Scientist: The target is the ferric uptake regulation protein from Pseudomonadota: MNELHDPSELKSMGLKATFPRLKILDIFRKAEIRHLSAEDVYRLLISENVDIGLATVYRVLTQFEQAGILSRSQFDNGKAVYELDDGDHHDHLVCSVCGKVVEFSDPEIEKRQSKVAKDNNFLLESHAMVLYGICGDCETRHRR

The starting design is a 64-residue minibinder: PMDEAPRILQAAARQNPRFNSGMLIDVVAEASADVPDPEFSDNADMLDRIRRVLARRYGLYGIQ

Modelled complex:
């Protein structure tokens, strides 16, 4: 799914190009923050004076996830976030105070995950890892 | 707009602590699947559709 810069990508994924779909896709392509909740998308639409309601946002996000345009992560704070699916696997760091999400990929962690699976006679097919902590900005404020 | 989303999430979570925002998003998407413009639909009708999906998929009743 690395053709998100192609305006016709929606049609190639079996989705008719509608204004809400095109606008929401544009939000993900232009956003400074890669991980957006449905509410984040809605606030960005409002900030751009785009009249697209939250129910429509929910429907488009679900359609984009089902089509493989977006991937969804569900974190412990009960908040689902979406990001463009560029085909690269990565894990997440999540700030338990402010909700900041940082992507990472570490080959040594991957090796250890593979070893654990092998040592327990598992064929490893996939993994999902989330690390919860306190980001530097919140740590400075918290003084820990 | 769906100003009721936080309230519905809280009410559903009170009945099922494992109910989360992703599940609510899926419920609204299913409830609106056959509606051309869900924001144009009567809010009471959309809430009723959402309640039916909550009951059917999760056994959650009485969500106000």

Where does it sit?

Colleague: Every structure and outcome here is a computed prediction, untested by experiment. The binder's second helix lies against target Ala55, Tyr58 and Thr62, on a helix, and reaches target Arg72 and Tyr82, on strands. The binder's following loop meets the target around Ala55, Thr56 and Arg59.

Scientist: Taking that design as the parent, would p.Ala5Leu, p.Asn20Trp and p.Leu24Arg together leave it binding any differently?

Colleague: Yes, far more weakly, by prediction. Binder Ala5 grazes target Leu54 and Tyr58, binder Asn20 rests against target Gln74, and binder Leu24 has no steady contact. The variant has no reliable pose. All three swaps add bulk, so crowding is plausible, but none can be singled out.

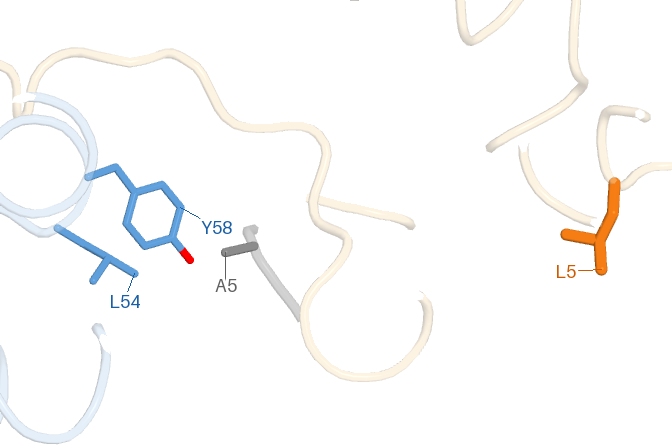
The p.Ala5Leu swap, laid onto the parent's pose near target Leu54 and Tyr58, with the old side chain gray, the new one orange and target residues blue. Throughout, dashed lines are the polar contacts of just the one model drawn; the description keeps to bonds found in a majority of the models.

Scientist: I'm tempted to drop the variant with p.Met2Arg, p.Asp26Val and p.Asp37Pro. Would I miss a better binder?

Colleague: No, drop it; predicted binding declines sharply. Binder Met2 lies against target Leu54 and Ala55, while binder Asp26 forms a salt bridge with target Arg72. Valine cannot keep that bridge, and proline may constrain the loop at binder position 37, which has no steady contact. Without a dependable pose, these remain guesses.

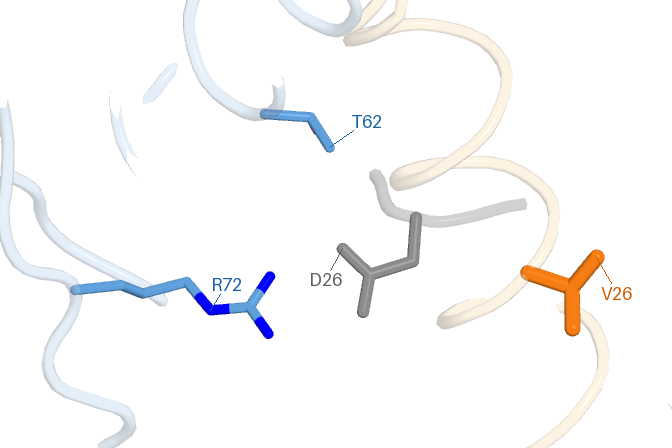
The p.Asp26Val swap on the parent's pose, with target Thr62 and Arg72.

Scientist: Is combining p.Pro6Met, p.Asn20Asp and p.Leu24Met harmful or helpful to the complex?

Colleague: Helpful in the predictions, so this becomes the parent. Binder Pro6 and Leu24 have no steady partners, whereas both methionines reach target Tyr58, and binder Met6 also covers target Leu54 and Ala55. The pose shifts, and binder position 20 trades target Gln74 for Gly78. Flexible nonpolar chains probably suit this patch, though the swaps share the credit.

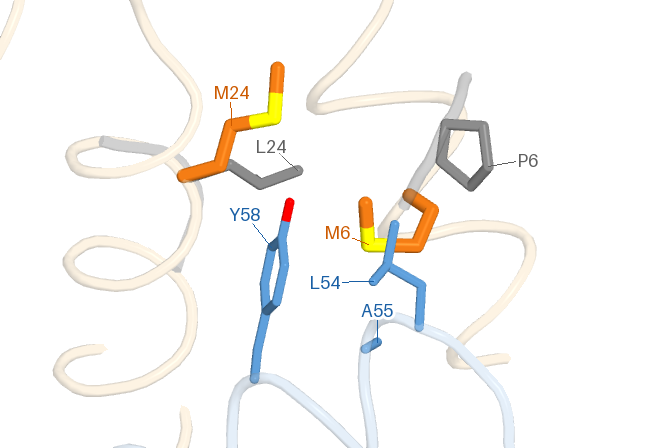
The p.Pro6Met and p.Leu24Met swaps, with the old binder laid onto the new pose beside target Leu54, Ala55 and Tyr58.

Scientist: Does p.Ser21Ile help or hurt?

Colleague: It hurts predicted binding badly. Binder Ser21, in the second helix, only brushes target Glu39, Tyr58, Gly78 and Lys79. Isoleucine leaves no trustworthy pose, suggesting too little room for a branched chain.

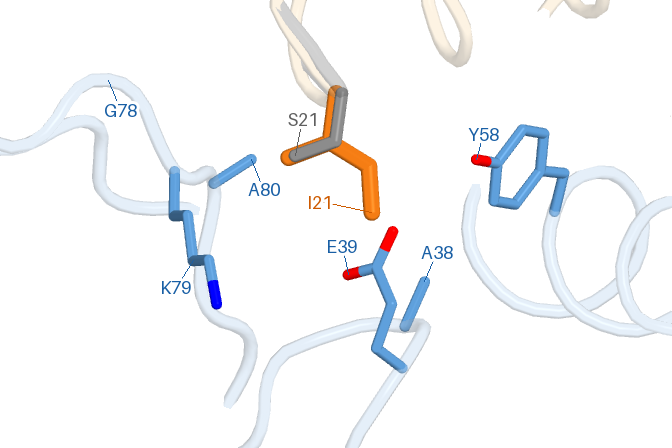
The p.Ser21Ile swap on the parent's pose, with target Glu39, Tyr58, Gly78 and Lys79.

Scientist: Do p.Ile25Ala, p.Pro38Val and p.Glu39Thr give better affinity than the parent has?

Colleague: No, much poorer predicted affinity. Binder Ile25 sits against target Tyr58 and Tyr82. In the loop, binder Pro38 meets target Arg21, Arg59 and Val60, and binder Glu39 touches target Pro20. The variant cannot be placed confidently, and either region could be responsible.

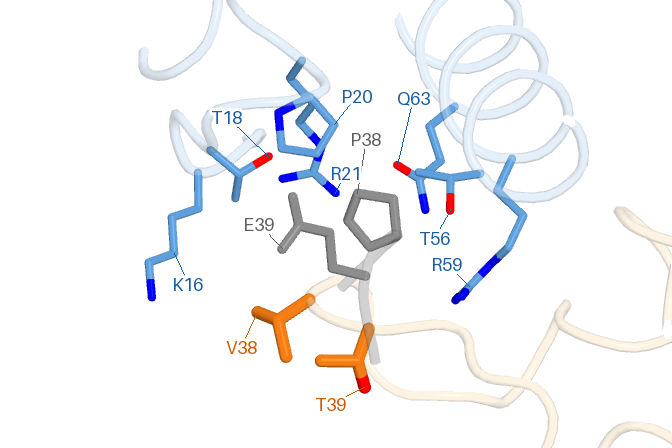
The p.Pro38Val and p.Glu39Thr swaps on the parent's pose, with target Pro20, Arg21 and Arg59.

Scientist: Would p.Leu9Val, p.Asp26Gln and p.Glu39Gln make it bind any differently?

Colleague: Yes, it is expected to bind far more weakly, with no settled pose. Binder Leu9 skims target Tyr58, and binder Glu39 contacts target Pro20. Neutral glutamine cannot reproduce the salt bridge from binder Asp26 to target Arg72, a possible cause that this variant doesn't isolate.

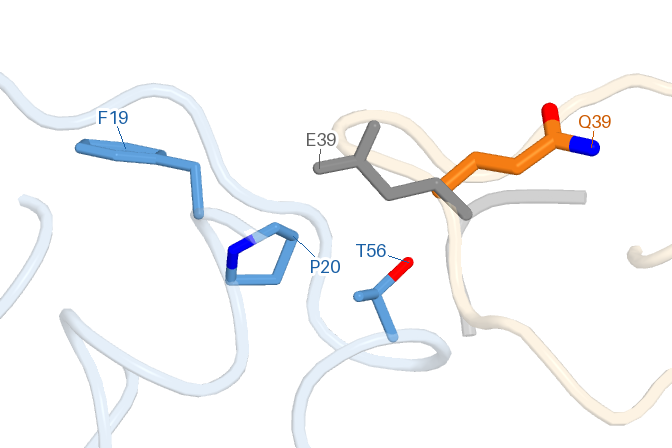
The p.Glu39Gln swap near target Phe19, Pro20 and Thr56.

Scientist: Would dropping p.Ser32Asn from the panel mean missing a better binder?

Colleague: No, computed binding falls steeply. Binder Ser32 nestles against target Arg59 and hydrogen-bonds to it. Asparagine is also polar, but yields no reliable pose, perhaps because its longer reach spoils the fit.

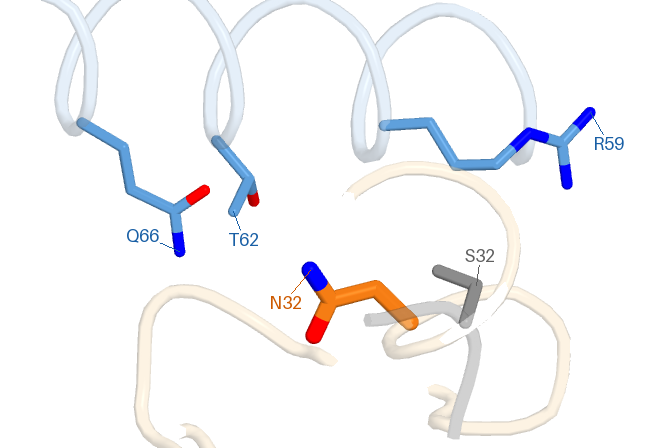
The p.Ser32Asn swap near target Arg59, Thr62 and Gln66.

Scientist: Is p.Ile25Ala alone harmful or helpful?

Colleague: Very harmful to this parent, by prediction. With alanine, the binder finds no convincing placement. This pose apparently depends on the larger side chain's contact with target Tyr58 and Tyr82.

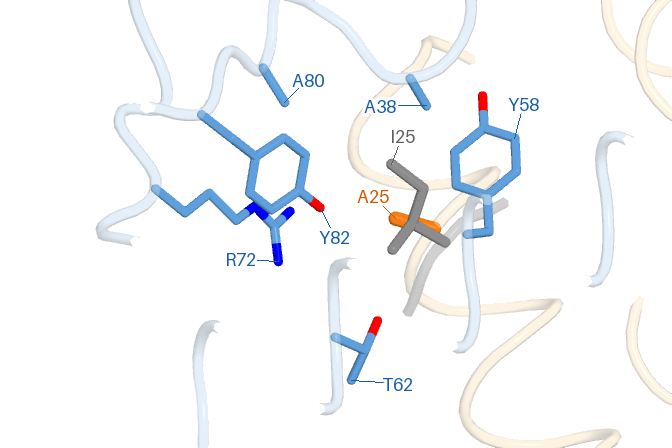
The p.Ile25Ala swap near target Tyr58 and Tyr82.

Scientist: Does p.Ala29Leu help or hurt?

Colleague: It hurts modelled binding greatly, leaving the pose uncertain. Binder Ala29 lies against target Thr62, and leucine probably needs more space than the two helices allow.

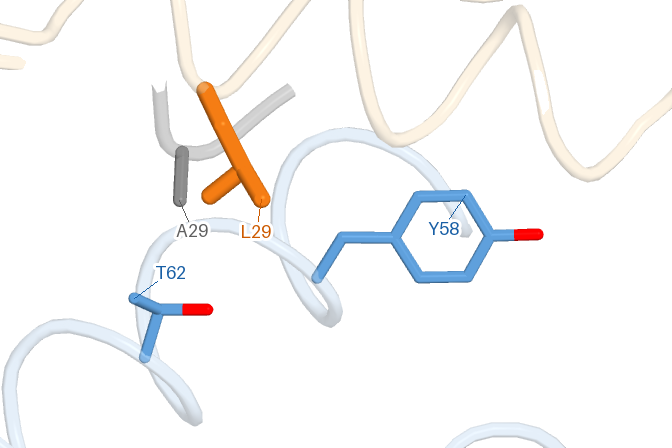
The p.Ala29Leu swap near target Tyr58 and Thr62.

Scientist: Do p.Ile25Ser, p.Val28Ile and p.Pro38His improve on the parent's affinity?

Colleague: No, predicted affinity is about equal, so the parent stays. Binder Ser25 loses target Tyr82 but still touches Tyr58, and hydrogen-bonds to its backbone and to target Thr62. Binder Ile28 keeps valine's contacts with target Tyr58 and Arg59. Binder His38 loses proline's contacts, while binder Asp37 gains a salt bridge to target Arg59. Gains may offset losses, with serine's hydroxyl offering bonds that alanine cannot.

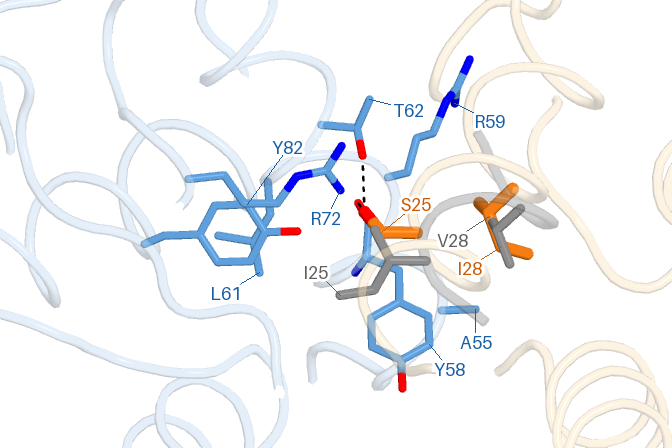
The p.Ile25Ser and p.Val28Ile swaps near target Tyr58, Arg59, Thr62 and Tyr82.

Scientist: Would p.Pro36Gln leave it binding any differently?

Colleague: Yes, much more weakly in the prediction, without a dependable pose. The backbone of binder Pro36 hydrogen-bonds to target Arg21 and Gln63. Proline's rigid ring may hold the loop in shape for those bonds.

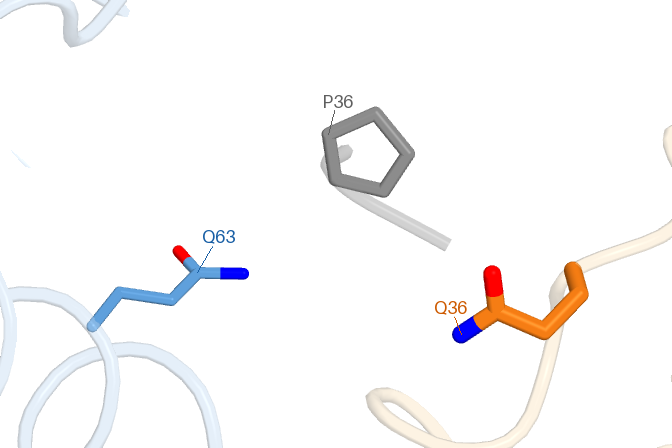
The p.Pro36Gln swap on the parent's pose, with target Gln63.

Scientist: I'm inclined to skip p.Ser21Tyr. Would I lose a better binder?

Colleague: No, predicted binding drops heavily. Serine's light contacts around target Tyr58 and Gly78 give way to an unresolved pose. As with isoleucine, size is the likely problem.

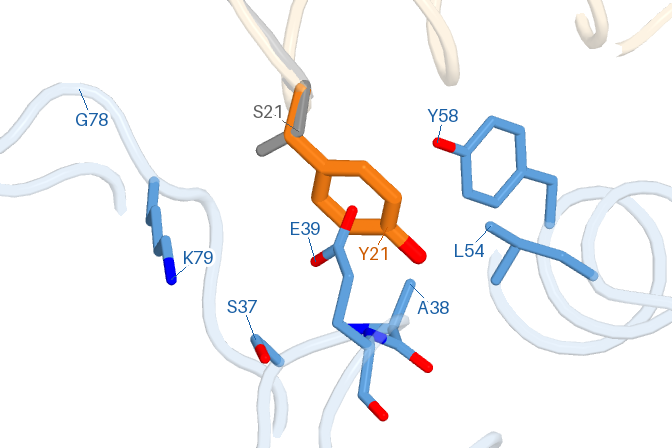
The p.Ser21Tyr swap on the parent's pose, with target Glu39, Tyr58 and Gly78.

Scientist: Are p.Asp20Ser, p.Ser32Asp and p.Asp37Glu together harmful or helpful?

Colleague: Predicted to be very harmful, with no reliable placement. Binder Asp20 touches target Gly78, while binder Ser32 and the backbone of binder Asp37 hydrogen-bond to target Arg59. An extra acid near arginine sounds attractive, but fit may matter more than charge, and the effects cannot be separated.

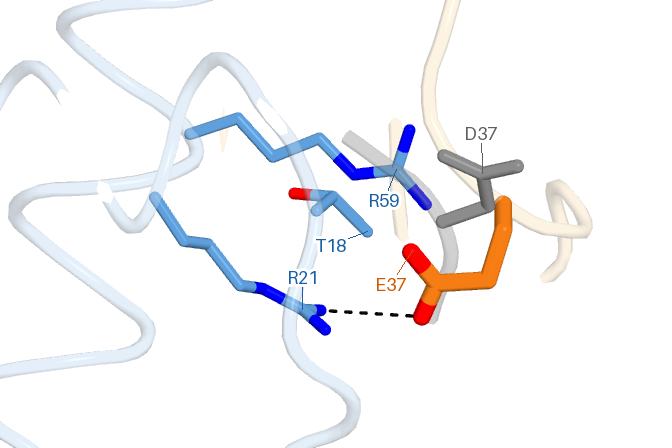
The p.Asp37Glu swap near target Thr18, Arg21 and Arg59.

Scientist: Does p.Leu9Glu help or hurt?

Colleague: It helps predicted binding, and this becomes the parent. In the binder's first helix, leucine only grazes target Tyr58, whereas glutamate hydrogen-bonds to it; a carboxylate is a natural partner for tyrosine's hydroxyl. The pose also shifts: binder Asp3 gains target Tyr42 and Leu54, while binder Met6 leaves target Ala55 and Tyr58. The benefit may come from both bond and repositioning.

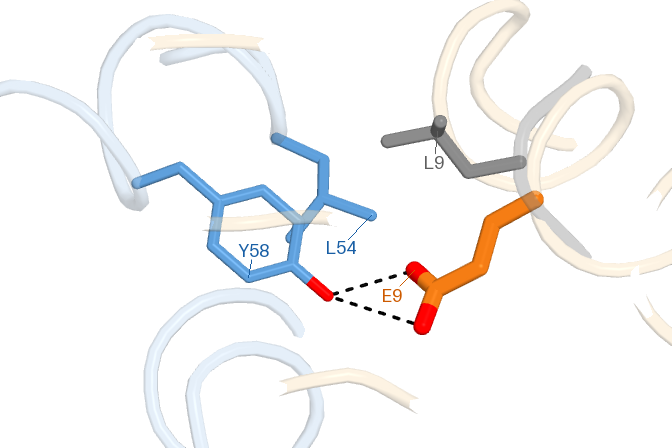
The p.Leu9Glu swap, with the old binder on the new pose beside target Leu54 and Tyr58.

Scientist: Does p.Phe40Leu give better affinity than this parent has?

Colleague: No, far poorer computed affinity. Binder Phe40, in the loop, covers target Ala55, Thr56 and Arg59, but leucine merely brushes target Lys16. Binder Ser32 and Val35 also lose their hydrogen bonds to target Arg59. Some contacts appear elsewhere, but the broad ring seems needed to anchor this loop.

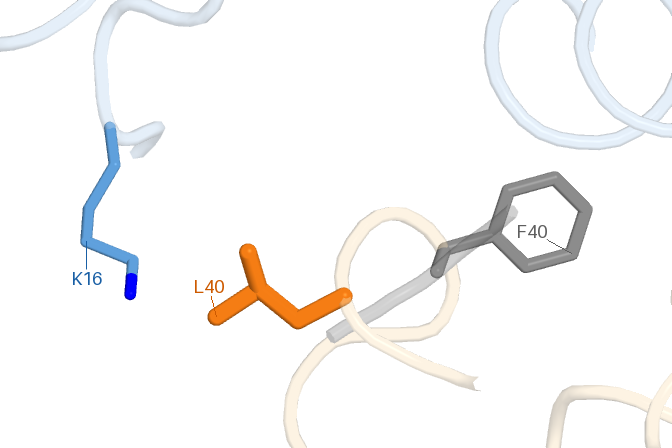
The p.Phe40Leu swap, with the old binder on the new pose beside target Lys16.

Scientist: Would p.Ile25Ala make the current parent bind any differently?

Colleague: Yes, more strongly by prediction, so it is carried forward. Alanine gives up target Tyr82 but keeps Tyr58. Binder Ser21 now settles against target Tyr58, binder Val28 meets target Arg59, and binder Asp26 bridges to target Arg72. The parent that suffers from this same swap differs only at position 9, so the pose adopted with binder Glu9 probably lets a smaller side chain seat the helix better.

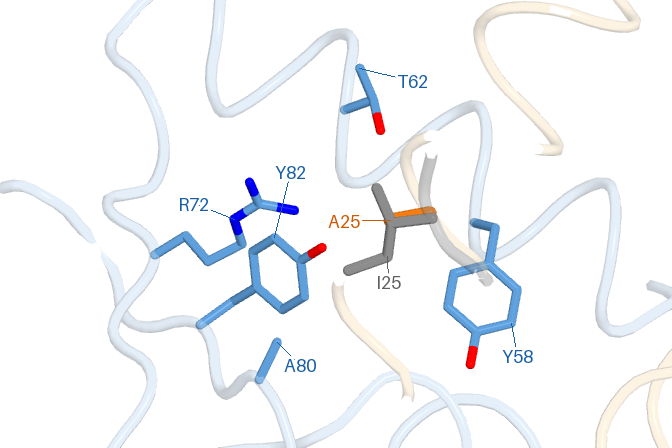
The p.Ile25Ala swap near target Tyr58, Arg72 and Tyr82.

Scientist: If I drop p.Asp20Asn, do I miss a better binder?

Colleague: No, it is predicted to bind about the same, and the parent stays. Both side chains hydrogen-bond to target Gln74, so the charge seems dispensable. Asparagine adds contact with target Gly78, while binder Ser21 loses target Tyr58.

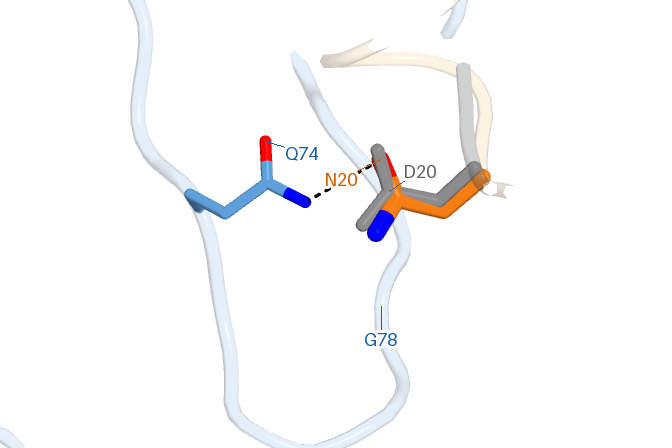
The p.Asp20Asn swap near target Gln74 and Gly78.

Scientist: Is combining p.Asp3Thr, p.Asp20Asn and p.Val28Leu harmful or helpful?

Colleague: Strongly harmful in the predictions, with no credible pose. Binder Asp3 touches target Tyr42 and Leu54, bonding to the latter's backbone, and binder Val28 fits against target Tyr58 and Arg59. Since p.Asp20Asn alone is neutral, suspicion falls on the other swaps, separately or together.

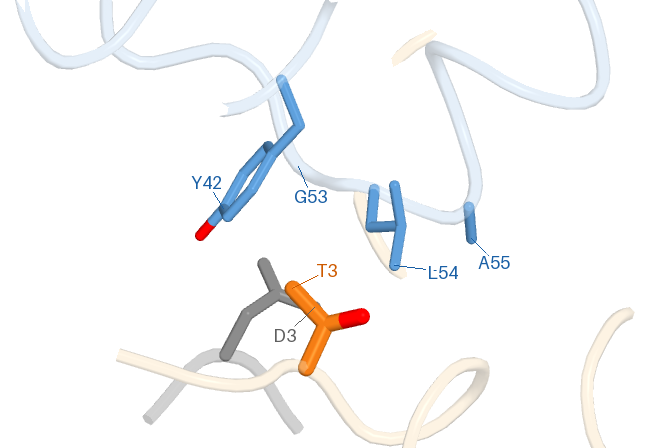
The p.Asp3Thr swap near target Tyr42 and Leu54.

Scientist: Which design comes out best overall?

Colleague: The one carrying p.Pro6Met, p.Leu9Glu, p.Asn20Asp, p.Leu24Met and p.Ile25Ala, with a confidently modelled interface and far better predicted binding than the start: PMDEAMRIEQAAARQNPRFDSGMMADVVAEASADVPDPEFSDNADMLDRIRRVLARRYGLYGIQ

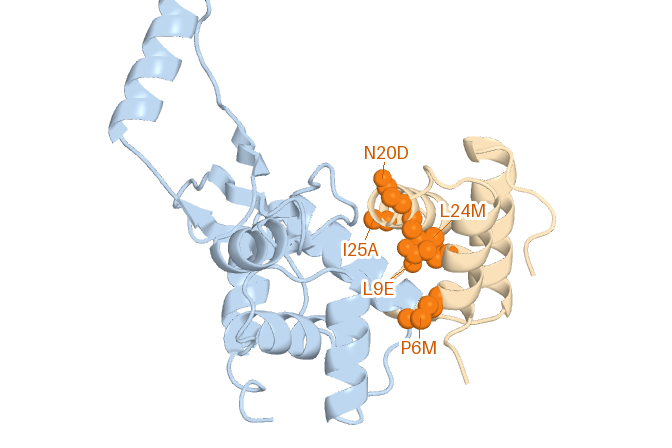
The whole final complex, with the target pale blue, the binder pale orange and side chains that differ from the start as orange spheres.

Scientist: So what does this target want from a binder?

Colleague: The predictions favor surrounding target Tyr58 with nonpolar side chains, binder Met24, Ala25 and Val28, plus a hydrogen-bond partner, binder Glu9. Nearby, binder Asp3 and Met6 cover target Tyr42 and Leu54. Acids meet the arginines: binder Asp26 pairs with target Arg72, and binder Asp37 with target Arg21 and Arg59. In the binder's loop, aromatic Phe40 covers target Ala55, Thr56 and Arg59, while binder Asp42 bonds to the adjacent target backbone. Binder position 20 accepts aspartate or asparagine.

They disfavor larger side chains at binder positions 21, 29 and 32, glutamine for binder Pro36, and leucine for binder Phe40. Each preference belongs to the pose in which it appears: alanine at binder position 25 is favored only once binder Glu9 is in place.